Student: The target is a DUF6292 domain-containing protein from Pseudonocardiaceae: MTVVVPLPTDQQAAVHLLHGYLTDVAAALGVGPESCTVDQDTPVSAYLALDTHLPTHPDRDLALLWDERTGWAAAVETHSGEDLIVVDHLDDPDLLPPPHRVARFVRTLHTEGPRHRDPRHHRTATTHAALARLLRRRPNPDLAPGRHAHPAGIAAAG

The starting nanobody, numbered sequentially, is: QVQLQESGGGLVQAGDSLRLSCAASGRTLNLDAMGWFRQAPGKEREFVAASYQIRRYADSVKGRFTISRNNAKNTVYLQMNSLKPEDTAVYYCVADSSSEIVISRRPEVYDYWGQGTQVTVSS

This is the structural model for those sequences.
Amino acid sequence: MTVVVPLPTDQQAAVHLLHGYLTDVAAALGVGPESCTVDQDTPVSAYLALDTHLPTHPDRDLALLWDERTGWAAAVETHSGEDLIVVDHLDDPDLLPPPHRVARFVRTLHTEGPRHRDPRHHRTATTHAALARLLRRRPNPDLAPGRHAHPAGIAAAG
Amino acid sequence: QVQLQESGGGLVQAGDSLRLSCAASGRTLNLDAMGWFRQAPGKEREFVAASYQIRRYADSVKGRFTISRNNAKNTVYLQMNSLKPEDTAVYYCVADSSSEIVISRRPEVYDYWGQGTQVTVSS
């Protein structure tokens, strides 16, 4: 065998990159990557458990839903998991908005209440390769030239 | 008005796999949630799986069954692996219509039901 490590499939690449994006969104929302679940089957989807409740639904757990067709949505569910109720959709032309815009969506849900918006239908029939290309196009400002990652965590003071 | 047509049921042996399909037709504008219930003889209909922006599964099938969708065909699939005799049932495709509840374990939430397809798992 002349190839030691097989190349990742488009599905493996899309899922890996999506996990990275979701980790960034989770961090912006104050939860860890353990709160993220990715479903790799088509359509690719994700679930993000939050540690909070909306004032309009104080007895239901808040979560975010994402899929490759309709983007982000907010949902509440009973503690028993019997019902899932979608209360709003993020109205953003970007299927994969920067994490700070997802965090603003959640903040607006808390301060202004859900708006019960309909889903925005993004481009359909996304392949794993197409999803991976969209995820690779996301800017990463922390990789700007002249910066060096350091194993000891080089987040400069301030 | 939505019509749901299941296919793919049959008789298999324990440990085998089956793939069910459900095609939606008629007024299928943005079926938000589709899913599967099953009913064994003498038992109530029970939730199996549902797909919306996320997927949910009954505990009894987690890790063995996978729900997926082909939105271009308005089709939902149920891949059933490692089948057991207790999976024997009529499997019904379901779809939500206008409720704000998009996934539910309660059969009364769903307005649209297929005719069912029999799955029989022999030991």
């Amino acid at each position: 065998m002349t190839v030691v490590v097989p190349l990742p499939t488009d599905q493996q690449a899309a899922v890996h990159l999506l996990h990275g994006y979701l980790t960034d969104v989770a961090a912006a929302l104050g939860v860890g990557p353990e709160s993220c679940t990715v479903d790799q089957d088509t359509p690719v989807s994700a679930y993000l458990a939050l540690d909070t409740h909306l004032p309009t639904h104080p007895d239901r757990d808040l979560a975010l839903l994402w899929d490759e067709r309709t983007g982000w949505a907010a949902a509440v569910e009973t503690h028993s998991g019997e019902d899932l109720i979608v209360v709003d959709h993020l109205d953003d032309p970007d299927l994969l908005p920067p994490p700070h815009r997802v965090a603003r969506f959640v903040r607006t849900l808390h301060t202004e209440g859900p708006r019960h918006r309909d889903p925005r239908h993004h481009r359909t029939a996304t392949t794993h390769a197409a999803l991976a290309r969209l995820l690779r196009r996301r800017p990463n400002p922390d990789l700007a030239p002249g910066r060096h990652a350091h194993p000891a965590g080089i987040a400069a003071a301030g | 008005q939505v019509q749901l047509q299941e296919s793919g049921g049959g008789l298999v042996q324990a440990g085998d796999s089956l793939r069910l399909s459900c095609a939606a037709s008629g007024r299928t504008l943005n079926l938000d949630a589709m899913g599967w219930f099953r009913q064994a003889p003498g038992k109530e209909r029970e939730f199996v799986a549902a797909s919306y922006q996320i997927r949910r599964y009954a505990d009894s099938v987690k890790g063995r069954f996978t729900i997926s969708r082909n939105n271009a065909k308005n089709t939902v699939y149920l891949q059933m692996n490692s089948l057991k005799p207790e999976d024997t049932a009529v499997y019904y495709c379901v779809a939500d219509s206008s409720s704000e509840i998009v996934i539910s374990r309660r059969p009364e939430v769903y307005d649209y039901w297929g005719q069912g397809t029999q799955v029989t798992v022999s030991s």

Tutor: All structures and binding outcomes here are computed predictions, not measurements.

Student: The first trial changes the binder's Asn30 to Arg and Val102 to Thr. What happens?

Tutor: Predicted binding is stronger, making this the running best. In CDR3, Thr102 keeps valine's backbone pairing with target Leu84 and its packing against Leu84 and Val86, while adding a hydrogen bond to Val86's backbone. Binder Gln53 gains one to target Asp67. Position 30, in CDR1, has no steady contact either way, and neither substitution is isolated.

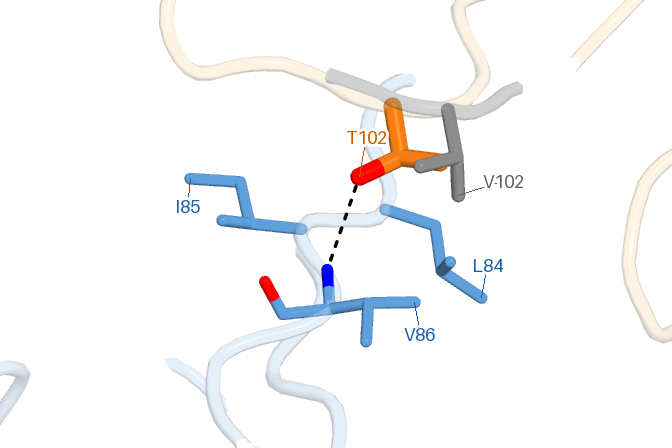
Val102 to Thr beside target Leu84, Ile85 and Val86, with old side chains gray, new orange and target residues blue. In every panel, a dashed line is a polar contact in that particular model; only those that persist from model to model count as bonds in the text.

Student: What about Gln53 to Arg with Ser104 to Lys?

Tutor: That ranks far lower, with no reliable placement on the target. Gln53, in CDR2, was hydrogen-bonding to target Asp67, Thr70 and Gly71, and Ser104 to target Asp83. Long, charged replacements may not fit, despite the acids nearby.

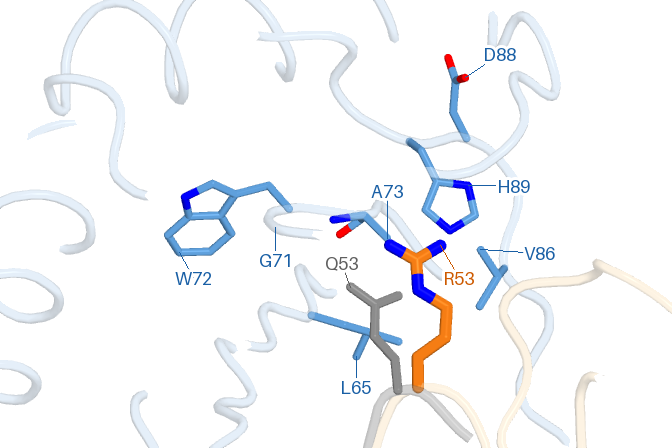
Gln53 to Arg, overlaid on the earlier pose, near target Leu65 and Val86.

Student: And Arg55 to Thr, Ile103 to Met and Arg105 to Val?

Tutor: These are expected to hurt. Thr55 hydrogen-bonds to target Asp39 but loses arginine's salt bridge there and its bonds to the Thr42 and Pro43 backbone. Met103 adds packing against target Leu84; Val105 keeps its backbone pairing with target Glu82 but loses the bond to Gly81. Removing positive charge from this acidic surface plausibly contributes.

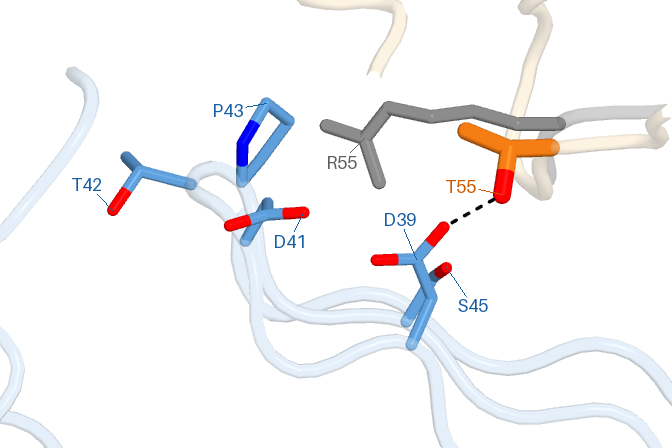
Arg55 to Thr near target Asp39, Thr42 and Pro43.

Student: How do Ile103 to Leu, Arg105 to Tyr and Arg106 to Gly fare?

Tutor: Predicted binding is much weaker, and the pose is uncertain. This stretch ran along target Gly81 to Leu84. Glycine cannot reproduce Arg106's salt bridge to target Asp83 and may loosen the loop.

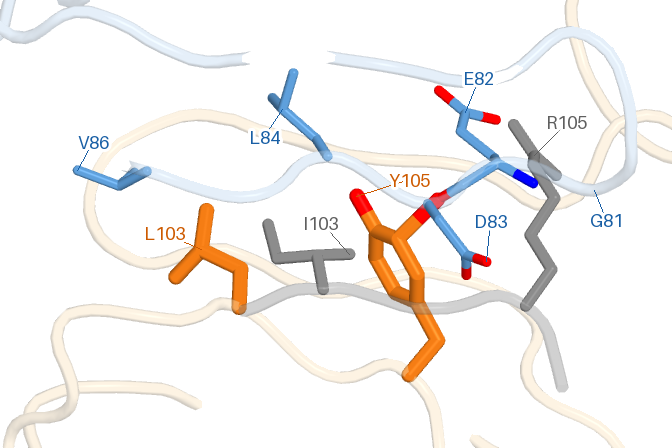
Ile103 to Leu and Arg105 to Tyr along target Gly81 to Leu84.

Student: Next, Ile54 to Val and Arg105 to Lys?

Tutor: The pair ranks lower. Val54 retains contact with target Leu65 and adds Tyr47, while binder Thr66 meets target Asp41. However, Lys105 lacks the bond to target Gly81, and binder Gln53 loses its bond to Asp67. Which change matters is unclear.

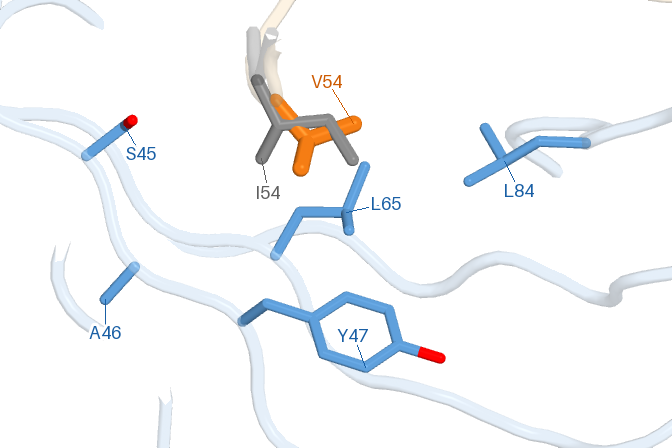
Ile54 to Val beside target Tyr47 and Leu65.

Student: What of Leu29 to Ile, Gln53 to Phe and Thr102 to Val?

Tutor: They are predicted to weaken binding greatly, leaving no trustworthy pose. Phenylalanine cannot make Gln53's side-chain hydrogen bonds, and Val102 lacks threonine's hydroxyl. Leu29 had no steady target contact, though it could support its own loop.

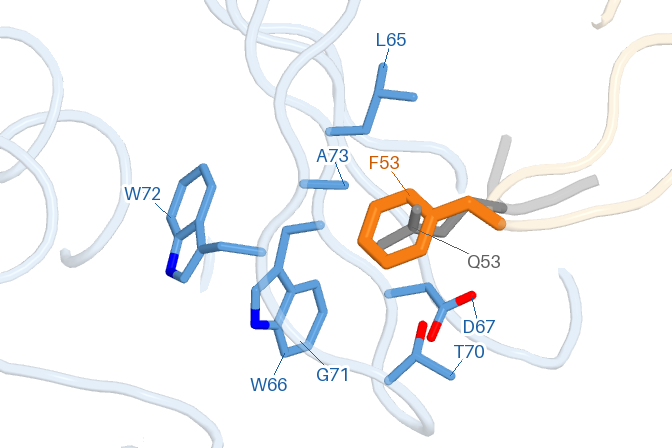
Gln53 to Phe near target Leu65, Asp67 and Thr70.

Student: Suppose Ile54 goes to Trp and Ser104 to Gly?

Tutor: The design ranks much lower and cannot be placed reliably. Tryptophan may be too bulky where Ile54 rested against target Leu65, and glycine removes the hydroxyl that bonded to target Asp83.

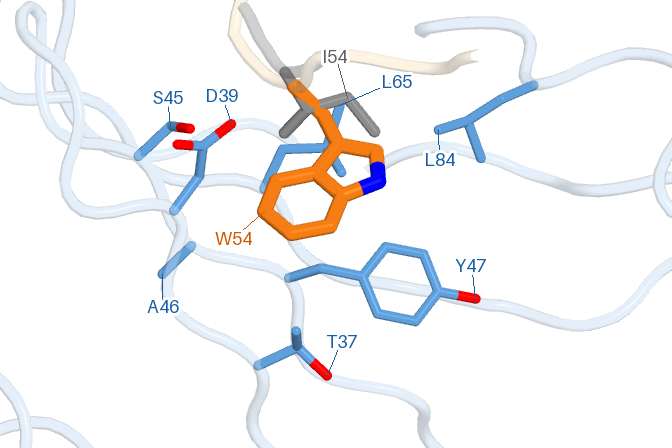
Ile54 to Trp near target Tyr47, Leu65 and Leu84.

Student: And Tyr52 to Glu, Glu100 to Arg and Ile103 to Met?

Tutor: These are expected to hurt badly, with no dependable pose. Tyr52 lay against target Val86, a hydrophobic neighbor that probably suits a ring better than a charge. Glu100 only grazed target Ile85, and Ile103 paired with Leu84's backbone.

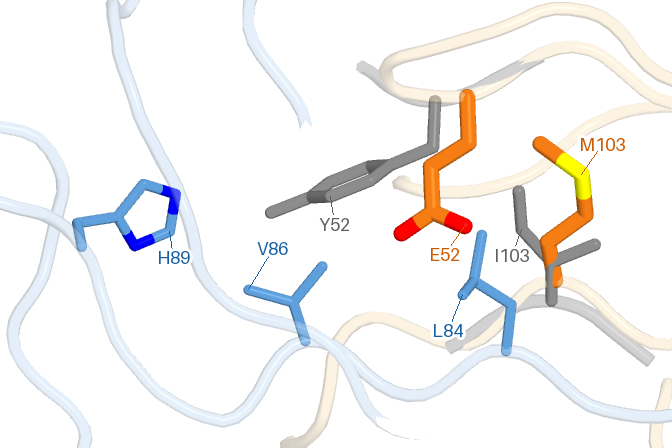
Tyr52 to Glu and Ile103 to Met near target Leu84, Val86 and His89.

Student: What follows from Ile54 to Pro and Arg105 to Ser?

Tutor: Predicted binding is far weaker. The binder shifts, with Pro54 trading target Leu65 for Thr37 and Tyr47, although Ser105 stays paired with target Glu82. Binder Tyr52 leaves target Val86, and Gln53 leaves Asp67. Binder Arg30 gains a salt bridge to Asp67, but like charges approach: Arg30 near target Arg69, and binder Asp32 near Asp67. Proline may distort CDR2.

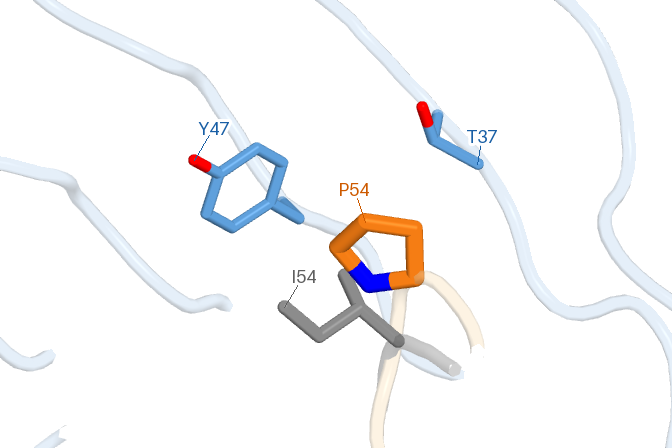
Ile54 to Pro near target Thr37 and Tyr47, with the old binder overlaid on the new pose.

Student: How about Thr102 to Tyr and Ser104 to Gly?

Tutor: The ranking is about the same, so the running best stands. Tyr102 leaves target Leu84 and Val86 to hydrogen-bond with Asp83, which Gly104 only brushes. Binder Ile101 now pairs with Val86's backbone, while Gln53 loses its bond to target Asp67. Gains may offset losses. Glycine is tolerated here, which casts suspicion on Trp54 earlier.

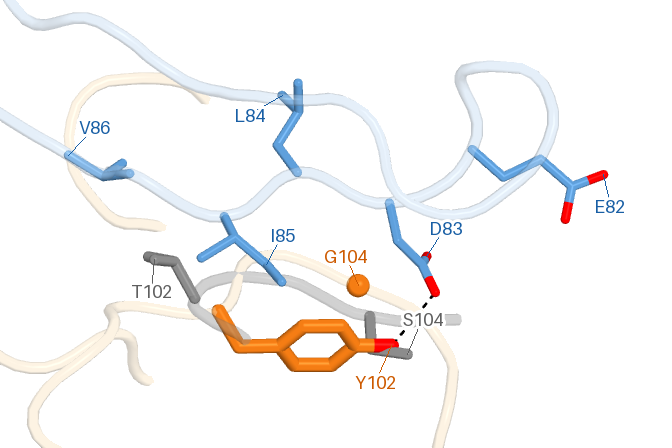
Thr102 to Tyr and Ser104 to Gly along target Glu82 to Val86.

Student: And Ile54 to Lys with Arg55 to Lys?

Tutor: That is predicted to weaken binding sharply, and placement is unreliable. Lys54 puts charge where isoleucine met target Leu65. Lys55 stays positive but may not bridge target Asp39 and the Thr42 and Pro43 backbone as arginine's branched tip did.

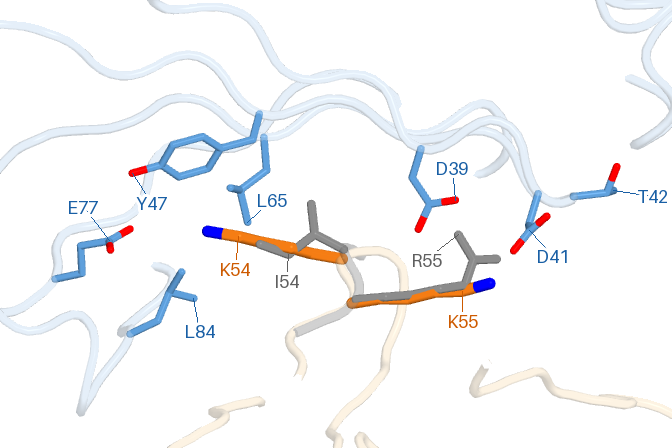
Ile54 to Lys and Arg55 to Lys, overlaid on the earlier pose, near target Asp39 and Leu65.

Student: What about Thr102 to Val, Ile103 to Phe and Ser104 to Ala?

Tutor: They rank far lower, without a credible pose. The hydroxyls at positions that bonded to target Val86 and Asp83 disappear, and Phe103 might crowd the pairing with Leu84.

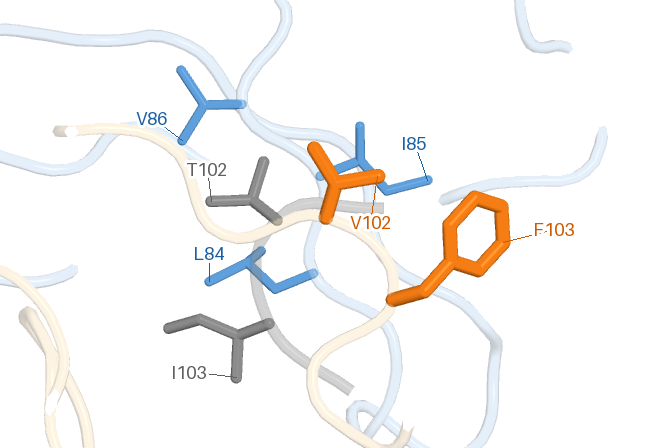
Thr102 to Val and Ile103 to Phe beside target Leu84 to Val86.

Student: Now Gln53 to Met, Thr102 to Ser and Arg105 to Lys?

Tutor: Together they are expected to help, and become the running best. Met53 gives up glutamine's side-chain hydrogen bonds but extends its packing from target Leu65 and Asp67 to Trp66 and Ala73; its backbone bonds to Ser45. A flexible, nonpolar chain seems to suit this patch. Ser102 keeps threonine's hydrogen bonds with less packing, and Lys105 still pairs with target Glu82. Lysine's presence here hints that Val54 was the earlier liability.

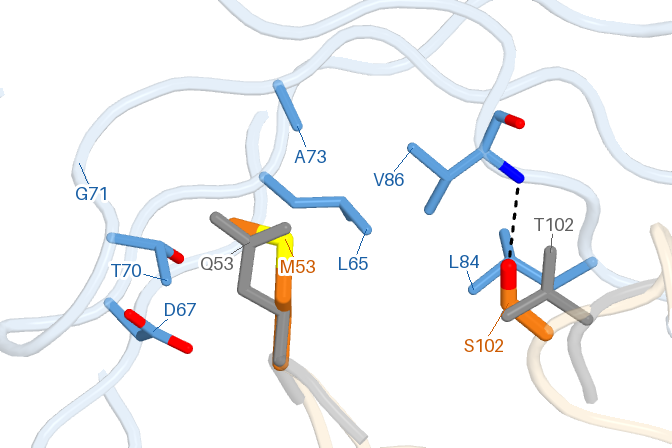
Gln53 to Met and Thr102 to Ser near target Leu65, Ala73 and Val86.

Student: From there, Met53 to Phe and Arg55 to Asn?

Tutor: Predicted binding is much weaker. Phe53 abandons methionine's patch for target Val86, His89 and Pro119, perhaps because the rigid ring fits poorly. Asn55 hardly reaches target Asp39, losing the salt bridge.

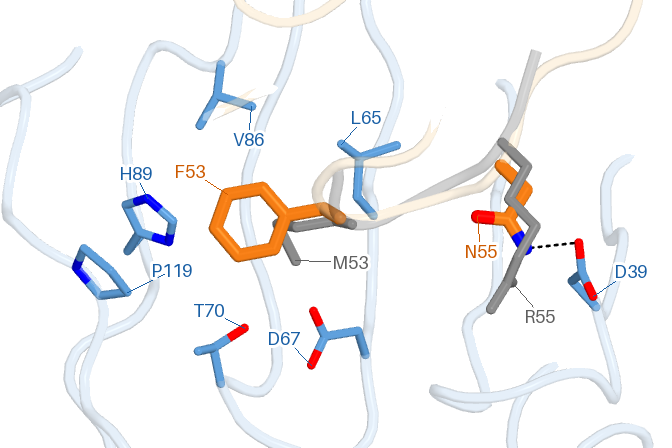
Met53 to Phe and Arg55 to Asn near target Asp39, Val86 and His89.

Student: And Ala33 to Val with Ser102 to Thr?

Tutor: This ranks higher and becomes the running best. Thr102 rests against target Asp83 and Ile85, giving up serine's bonds to Leu84 and Val86. Elsewhere, binder Arg30 forms a salt bridge with target Asp118, Tyr52 hydrogen-bonds to target His89, and Glu100 replaces Ile101 against target Ile85. Val33, in CDR1, has no steady target contact, so any effect is presumably indirect.

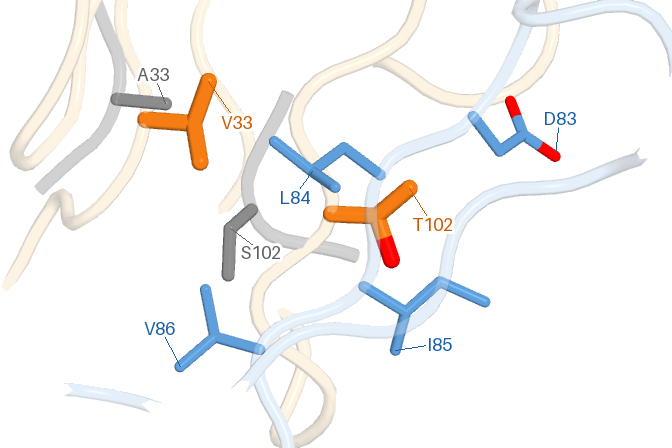
Ala33 to Val and Ser102 to Thr, with target Asp83 to Val86.

Student: What about Met53 to Leu and Arg55 to Phe?

Tutor: They are expected to hurt considerably. Leu53 keeps target Leu65 and Asp67 and adds Thr70, but loses Trp66 and Ala73. Phe55 lies against target Thr42 and Pro43 without arginine's hydrogen bonds or its salt bridge to Asp39.

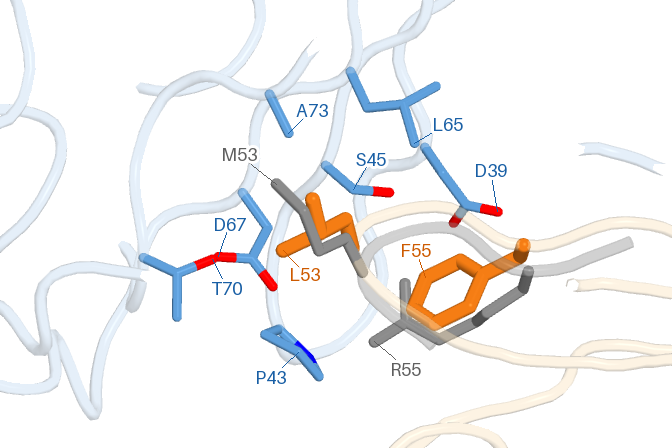
Met53 to Leu and Arg55 to Phe near target Asp39, Pro43 and Leu65.

Student: Which design is best overall?

Tutor: The one carrying Arg30, Val33, Met53, Thr102 and Lys105. It ranks far higher than the start, with a confidently predicted interface: QVQLQESGGGLVQAGDSLRLSCAASGRTLRLDVMGWFRQAPGKEREFVAASYMIRRYADSVKGRFTISRNNAKNTVYLQMNSLKPEDTAVYYCVADSSSEITISKRPEVYDYWGQGTQVTVSS

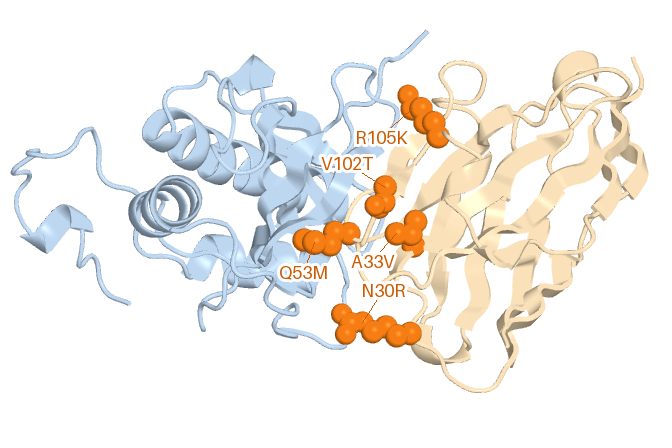
The final complex, target pale blue and binder pale orange, with changed side chains as orange spheres.

Student: So what does this target want?

Tutor: The predictions favor nonpolar contacts flanked by positive charges. In the binder's CDR2, that means aromatic Tyr52 against target Val86 and His89, flexible Met53 across Leu65 and Ala73, and Ile54 against Leu65 and Leu84. Binder arginines 30, 55, 56 and 106 meet target Asp118, Asp39, Glu77 and Asp83, respectively.

In CDR3, they favor backbone pairing of Ile101, Ile103 and Lys105 with target Val86, Leu84 and Glu82, plus small hydroxyl side chains at 102 and 104, though Tyr102 with Gly104 is tolerated.

They argue against replacing binder Arg55 or Ile54, putting an acid at 52, a ring or charge at 53, or stripping CDR3's positive charges. Because substitutions came in groups, each individual preference remains an inference.